Biochemist: The target is a stress protein from Pseudomonadota, possibly a single domain of it: MLQHYVFIKYQDHTPADHIDTFIEKMQALKDRIEEIKTLHIGRDELKEARSWDLILDMQFASIEDLRRYQVHPEHQAIMAFNDPHVADVGAIDFGQ

The starting antibody Fv, numbered sequentially along each chain, is: VH: QVQLQESGPGLVAPSQSLSITCTVSGFSLTIYDDNWVRQPPGKGLEWLGMINSRGRTSYNSALKSRLSISKDNSKSQVFLKMNSLHTDDTARYYCARQRDYRIDYWGQGTTLTVSS VL: DIVLTQSPASLSASVGETVTITCRASGNIDGGVAWYQQKQGKSPQLLVYYADILADGVPSRFSGSGSGTQYSLKINSLQPDDFGSYYCQHIDDDESTFGGGTKLEIK

Co-folded model of the target and the binder:
């Protein structure tokens, strides 16, 4: 099982409803891409200088399945929607 | 509008160094990777190297002793440097945007001629 | 280092025909193959990525396939605008390489 964490920082003045819409699109994607085994999405509440804005907590059966998810056209469409508002992205991937 | 534009010296003498700047717009270098590719006249494409969103570089192993790629995220610029030029380095030089195993946008390229 | 052997080096075909271009890798590359079209004097344009995913705006008569060390680009119902050069590319996290190219001439 592969653990996939993504941390997102948004640009200043990003509308709150943009982030809400992104979360909705990602939740819906869970049911459309079978490679996604689990999906949990968290919003940061502390908003400190070191804080990110959003975390995606995902699990996949393998690195190959993560690659199929990453390049999937429906995921790519969500990235095209989200990327113009993103200031920074971090990721960690590891096996269990 | 996603755009990449290469700017370089045009003509350079052998043994000197090349510096090309790629200026990007419509996307962030903190999210996307940048690749450098060249094409000698009448020949195919040759990958030179890349710099990823986090600033890590990799290079074509045959050329890596002569190549250096860097970027300035705040200026939306990527820089290619190549030392010890030969006439065989005459080519069109491209920068191109990458994410998730695809290179989807290319600059128009800039021509370098290496000649005495 | 992975070497890509692209074949044929040149190909001539009529409008309406179907052609296939192949790309063979020196080692297993796990579907990390992209295909590009380059018209004379122009920058390359992405057709297919990750072996079989069609890029946005590319007509469905283009398709990619393959696994392991063998990959193909298929063009159904050739149009006059399809002439030019075609390249396969291996994309990895740390390196990349191109095939030698295929020149497609439309008659």
């Amino acid at each position: 099982m592969l653990q996939h964490y993504v941390f997102i920082k948004y640009q200043d003045h990003t509308p709150a409803d943009h982030i809400d819409t992104f979360i909705e699109k990602m939740q819906a994607l869970k049911d459309r891409i079978e490679e996604i085994k689990t999906l949990h999405i968290g919003r940061d509440e502390l908003k400190e200088a070191r804080s990110w804005d959003l975390i995606l907590d995902m699990q996949f059966a393998s690195i190959e399945d993560l690659r199929r998810y990453q390049v999937h056209p429906e995921h790519q469409a969500i990235m095209a929607f989200n990327d113009p508002h993103v200031a920074d992205v971090g990721a960690i991937d590891f096996g269990q | 509008q996603v755009q990449l534009q290469e700017s370089g010296p045009g003509l350079v003498a052998p043994s000197q160094s090349l510096s090309i700047t790629c200026t990007v717009s419509g996307f962030s270098l903190t999210i996307y990777d940048d690749n450098w590719v060249r094409q000698p006249p009448g020949k195919g494409l040759e990958w030179l190297g890349m710099i990823n969103s986090r600033g890590r570089t990799s290079y074509n192993s045959a050329l890596k002793s002569r190549l250096s790629i860097s970027k300035d995220n705040s200026k939306s610029q990527v820089f290619l440097k190549m030392n010890s030029l030969h006439t065989d380095d005459t080519a069109r030089y491209y920068c191109a945007r990458q994410r998730d195993y695809r290179i989807d946008y290319w600059g128009q390229g800039t021509t370098l001629t290496v000649s005495s | 280092d992975i070497v890509l052997t692209q074949s044929p080096a040149s190909l001539s075909a009529s409008v309406g025909e179907t052609v296939t271009i192949t790309c063979r890798a020196s080692g297993n590359i796990d579907g990390g193959v992209a295909w590009y079209q380059q018209k004379q004097g122009k920058s390359p344009q992405l057709l297919v990525y990750y072996a079989d995913i069609l890029a946005d705006g590319v007509p469905s008569r283009f398709s990619g396939s393959g696994s392991g060390t063998q990959y193909s680009l298929k063009i159904n119902s050739l149009q006059p605008d399809d002439f030019g050069s075609y390249y396969c590319q291996h994309i990895d996290d740390d390196e990349s390489t191109f095939g030698g190219g295929t020149k497609l001439e439309i008659k």

Structural biologist: All the structures and binding effects we discuss come from computation, not from measurement.

Biochemist: Does the design with H:threonine 30 to valine and H:tyrosine 101 to aspartate gain or lose affinity?

Structural biologist: It is predicted to lose a great deal, so the starting design stays the parent. There, H:Thr30 hydrogen-bonds to the backbone of target Ala87, while H:Tyr101 lies against target Arg67 and hydrogen-bonds to it. Valine lacks the hydroxyl and aspartate the ring. The variant has no reliable binding pose, and either replacement could be responsible.

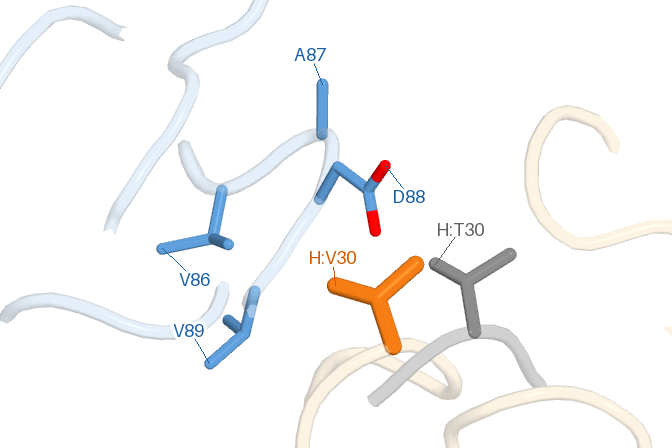
H:threonine 30 to valine near target Ala87 and Asp88, with the old side chain gray, the new one orange and target residues blue. Here and below, any dashes link polar atoms that lie close in one sampled model; the text counts only contacts that most of the models share.

Biochemist: Would it bind better or worse after H:aspartate 100 to tyrosine and L:glycine 31 to histidine?

Structural biologist: Better, by prediction, and this becomes the parent. In CDR-H3, H:Asp100 hydrogen-bonds to target Gln76; tyrosine instead rests against Gln70 and Met79. That uncharged helical surface may suit a ring more than a carboxylate. L:His31 grazes target Arg68, where glycine has no steady contact, so I can't divide the credit.

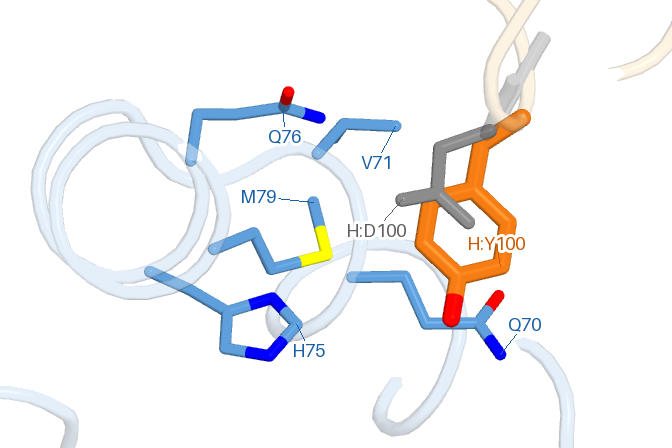
H:aspartate 100 to tyrosine among target Gln70, Gln76 and Met79.

Biochemist: Is the design with H:isoleucine 31 to leucine and H:tyrosine 101 to aspartate tighter or looser than the parent?

Structural biologist: Far looser in the model, with no dependable pose, so we drop it. H:Ile31 in CDR-H1 fits against target Val86, Asp88 and Val89, and leucine branches differently. H:Tyr101 covers Arg67 and Val71. Both designs containing H:Asp101 fare badly, which casts suspicion on it despite the nearby positive charge, but neither has it alone.

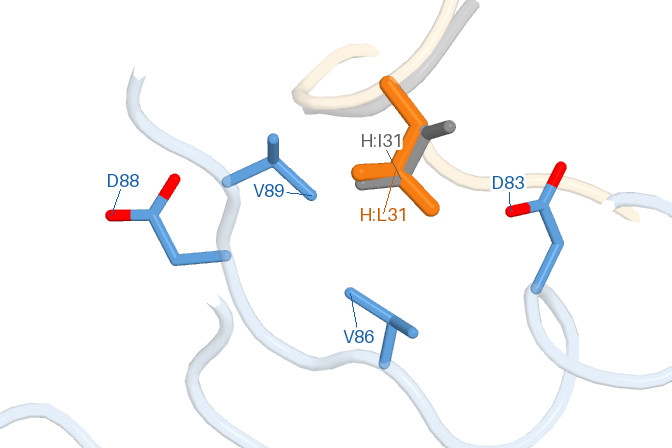
H:isoleucine 31 to leucine beside target Val86, Asp88 and Val89.

Biochemist: Do L:tyrosine 50 to leucine and L:isoleucine 53 to glutamine raise or lower affinity?

Structural biologist: They lower predicted affinity sharply, and the parent stands. In CDR-L2, L:Tyr50 leans on target Arg68 and Val71, and L:Ile53 on Val71 and Pro73. The variant cannot be placed with confidence. Removing a ring and adding a polar amide together probably spoils the cover over this hydrophobic patch.

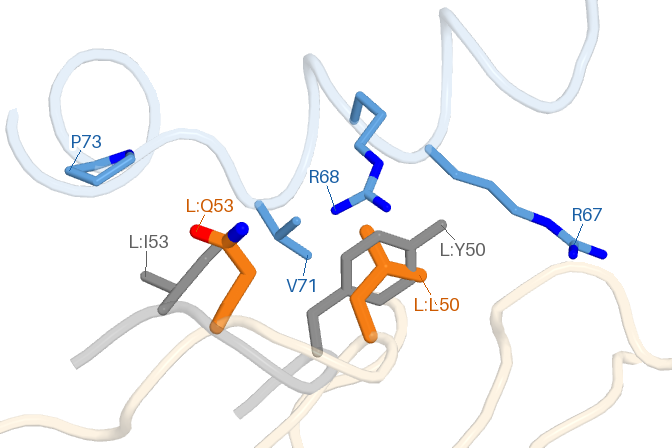
L:tyrosine 50 to leucine and L:isoleucine 53 to glutamine near target Arg68, Val71 and Pro73.

Biochemist: Is binding better or worse with H:tyrosine 100 to phenylalanine and H:arginine 102 to lysine?

Structural biologist: It is computed to be better, and both carry forward. H:Phe100 keeps the contacts with target Gln70 and Met79, so the hydroxyl seems dispensable. H:Arg102 hydrogen-bonds to target Gln76, whereas lysine only brushes it. These contacts don't explain the gain.

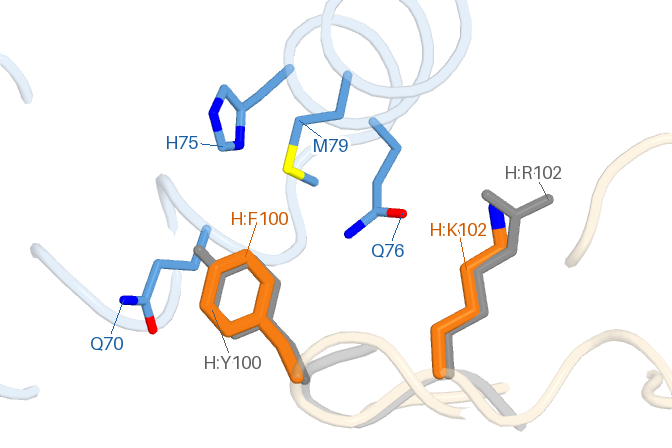
H:tyrosine 100 to phenylalanine and H:arginine 102 to lysine near target Gln70, Gln76 and Met79.

Biochemist: Tighter or looser with H:threonine 30 to arginine, H:serine 58 to glycine and H:phenylalanine 100 to tyrosine?

Structural biologist: Tighter, the prediction says, making this the parent. H:Arg30 trades threonine's hydrogen bond to the target Ala87 backbone for a salt bridge with Asp88. Position H:58 has no steady target contact either way, and H:Tyr100 still meets Gln70 and Met79. The new charge pair is a plausible cause, though it isn't isolated.

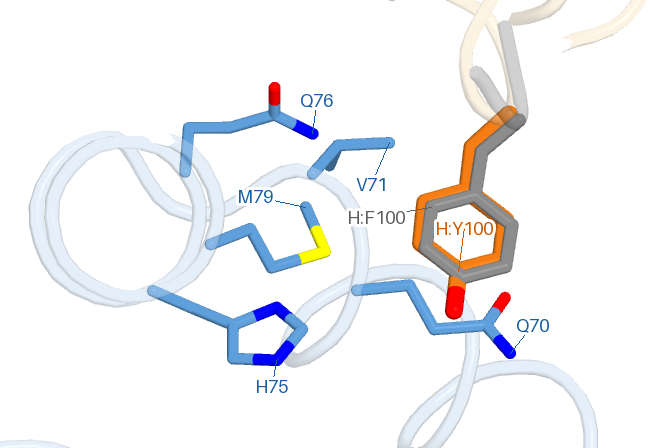
H:phenylalanine 100 to tyrosine among target Gln70, Gln76 and Met79.

Biochemist: Is affinity gained or lost with H:asparagine 52 to serine and H:arginine 54 to lysine?

Structural biologist: Neither; it is predicted to be about the same, so we keep the parent. In CDR-H2, neither residue at H:52 steadily touches the target. H:Lys54 preserves arginine's salt bridge with target Asp88 and its hydrogen bond to the Val89 backbone, suggesting that either positive side chain serves. H:Arg30 loses its bridge to Asp88 and H:Arg99 its contact with Met79, without evident net cost.

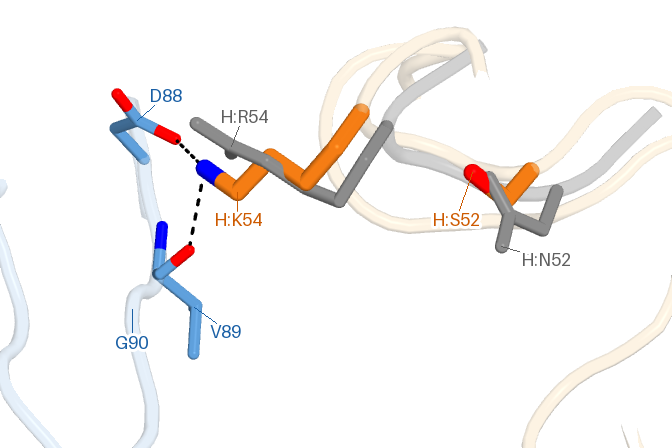
H:arginine 54 to lysine and H:asparagine 52 to serine, with target Asp88 and Val89.

Biochemist: Would the antibody bind better or worse after H:tyrosine 32 to lysine?

Structural biologist: Better in the model, and the lysine joins the parent. Tyrosine lies against target Asp83 and hydrogen-bonds to it; lysine forms a salt bridge, probably a better match for the carboxylate. The neighbors adjust too: H:Ser28 now touches Ala87 and hydrogen-bonds to its backbone, and H:Arg30 lies against Asp88. Meanwhile H:Arg99 lets go of Asp83 and Met79, and H:Arg54 of the Val89 backbone.

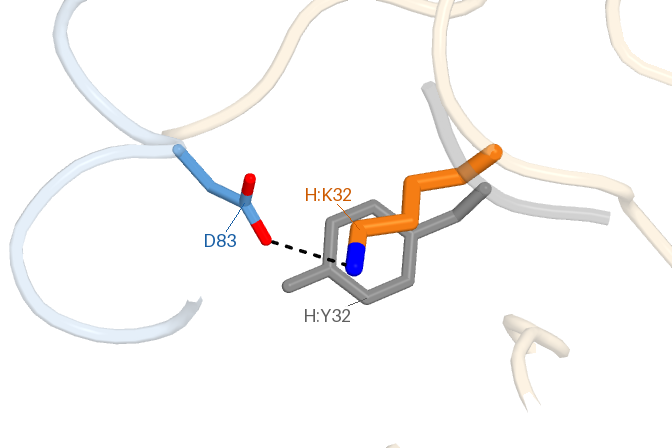
H:tyrosine 32 to lysine beside target Asp83.

Biochemist: Do H:arginine 54 to tryptophan and L:tyrosine 50 to proline give a tighter or looser binder?

Structural biologist: A much looser one is expected, with no credible pose, and it is set aside. Tryptophan cannot reproduce the salt bridge to target Asp88. Proline removes the aromatic ring covering target Val71 and may distort CDR-L2. Either could account for the result.

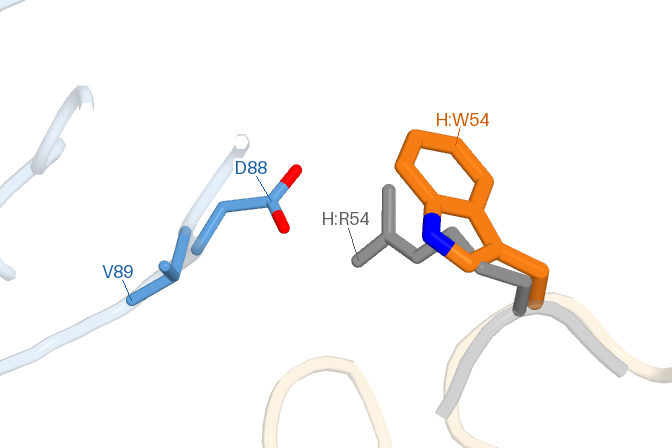
H:arginine 54 to tryptophan near target Asp88 and Val89, with the variant laid onto the parent's pose.

Biochemist: Does H:tyrosine 100 to proline gain or lose affinity?

Structural biologist: It loses heavily in the prediction, so tyrosine stays. The ring, now against target Gln70 and Gln76, gives way to a proline that just skims Val71 and may constrain the loop. H:Arg99 picks up Gln76 and Asp83, and H:Arg54 the Val89 backbone, but these bonds apparently don't compensate.

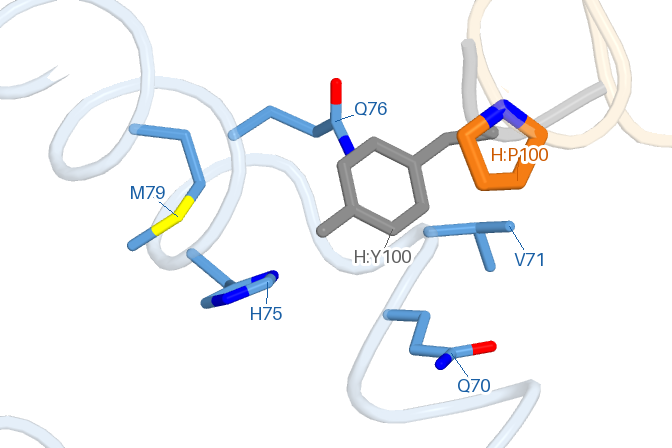
H:tyrosine 100 to proline near target Gln70, Val71 and Gln76.

Biochemist: Better or worse after H:serine 28 to lysine and H:arginine 30 to tyrosine?

Structural biologist: Far worse, as modelled, and neither is kept. H:Lys28 gives up serine's close fit and hydrogen bond at target Ala87, making only glancing contact with Gln11 and Val86. H:Tyr30 still lies against Asp88 but brings no positive charge. H:Tyr100 also loses Gln76, while H:Arg54 and H:Arg99 regain contacts. Lost fit or lost charge pairing could each contribute.

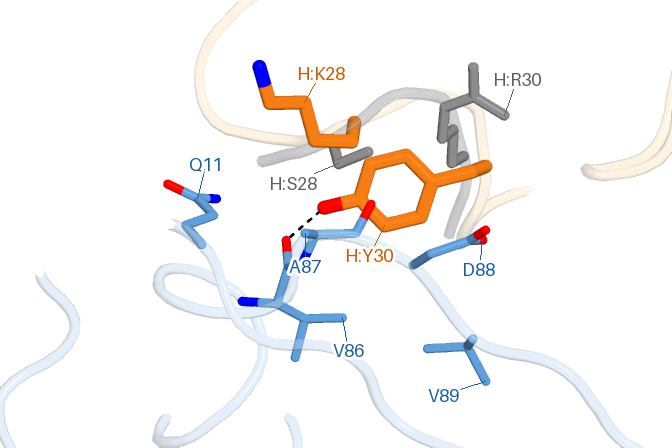
H:serine 28 to lysine and H:arginine 30 to tyrosine near target Gln11, Val86, Ala87 and Asp88.

Biochemist: Is the L:isoleucine 53 to leucine design tighter or looser?

Structural biologist: Looser by computation, so isoleucine remains. It reaches both target Val71 and Pro73, while leucine keeps only Val71. The two are equally large and similarly hydrophobic, so shape appears to matter here.

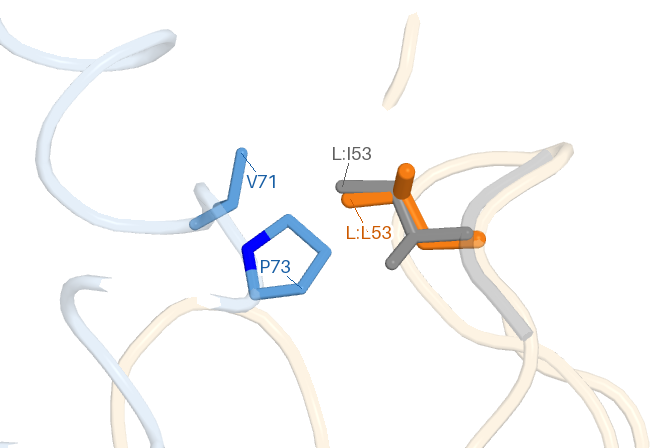
L:isoleucine 53 to leucine beside target Val71 and Pro73.

Biochemist: Does affinity rise or fall with H:lysine 102 to arginine?

Structural biologist: Predicted affinity falls steeply, and the parent keeps lysine. In this setting both residues hydrogen-bond to target Gln76, so that bond doesn't explain it. With arginine, H:Tyr100 loses Gln76, H:Arg99 gains Gln76 and Asp83, and H:Arg54 gains the Val89 backbone. The bulkier group may disturb CDR-H3, which would fit the earlier improvement when lysine came in.

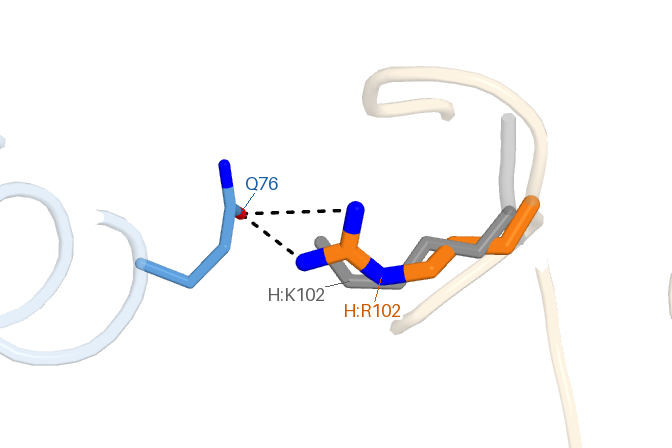
H:lysine 102 to arginine beside target Gln76.

Biochemist: Would binding be better or worse with H:tyrosine 100 to threonine and H:tyrosine 101 to phenylalanine?

Structural biologist: Neither, it should be similar by prediction, and the parent is unchanged. H:Thr100 nestles against target Gln70, Val71 and Gln76, hydrogen-bonding to the last. H:Phe101 loses the hydrogen bond to Arg67 but rests against it and Val71. So, at least in this pairing, H:100 needs no ring and H:101 no hydroxyl.

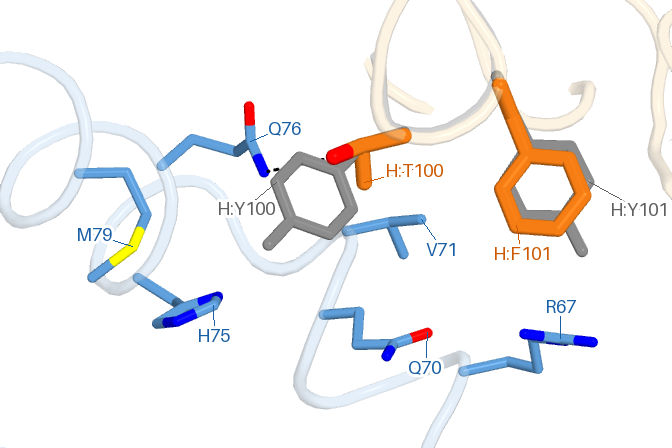
H:tyrosine 100 to threonine and H:tyrosine 101 to phenylalanine near target Arg67, Gln70, Val71 and Gln76.

Biochemist: Tighter or looser with H:tyrosine 100 to glutamate?

Structural biologist: Looser in the model, so it isn't adopted. Glutamate hydrogen-bonds to target Gln76, like the original aspartate, but loses the ring's packing against Gln70 and Gln76. Extra bonds from H:Arg54 and H:Arg99 again fail to compensate. This site seems to prefer neutral packing to an acid with no charged partner.

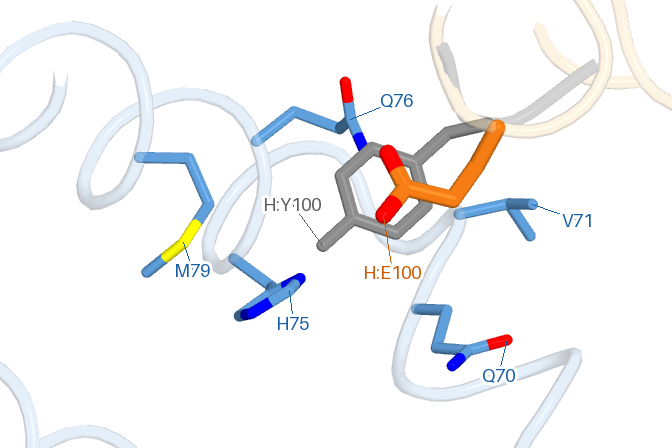
H:tyrosine 100 to glutamate near target Gln70 and Gln76.

Biochemist: Which design is best overall?

Structural biologist: The parent carrying H:Arg30, H:Lys32, H:Gly58, H:Tyr100, H:Lys102 and L:His31. It is predicted to bind far better than the start, with a confidently modelled interface: VH: QVQLQESGPGLVAPSQSLSITCTVSGFSLRIKDDNWVRQPPGKGLEWLGMINSRGRTGYNSALKSRLSISKDNSKSQVFLKMNSLHTDDTARYYCARQRYYKIDYWGQGTTLTVSS VL: DIVLTQSPASLSASVGETVTITCRASGNIDHGVAWYQQKQGKSPQLLVYYADILADGVPSRFSGSGSGTQYSLKINSLQPDDFGSYYCQHIDDDESTFGGGTKLEIK

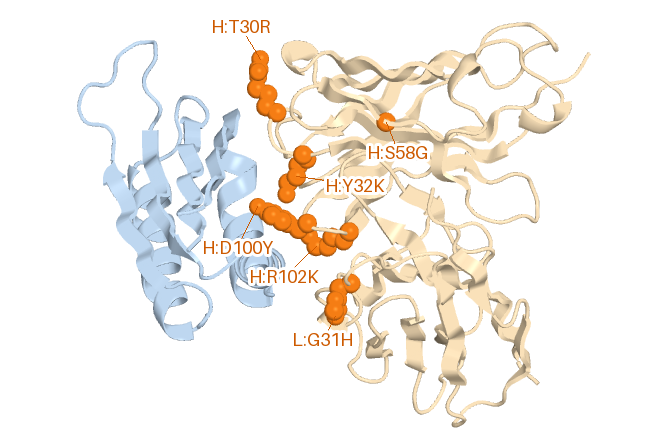
The final complex, with the target pale blue, the binder pale orange and side chains that differ from the start as orange spheres.

Biochemist: What does this target want from a binder?

Structural biologist: The predictions favor positive side chains facing its Asp83 and Asp88: lysine at H:32, arginine or lysine at H:54, and probably arginine at H:30. Alongside, small H:Ser28 bonds to the Ala87 backbone, and H:Ile31 fits against Val86 and Val89.

On the helical face, they favor neutral packing at H:100, from tyrosine, phenylalanine or possibly threonine, a ring at H:101 over Arg67 and Val71, and lysine at H:102 by Gln76. L:Tyr49, L:Tyr50 and L:Ile53 cover Val71, with the isoleucine also reaching Pro73.

They disfavor proline or acids at H:100, arginine at H:102 and leucine at L:53. Aspartate at H:101 and loss of the L:50 aromatic ring also look risky, though seen only in combinations. Extra polar bonds elsewhere do not appear to make up for lost packing.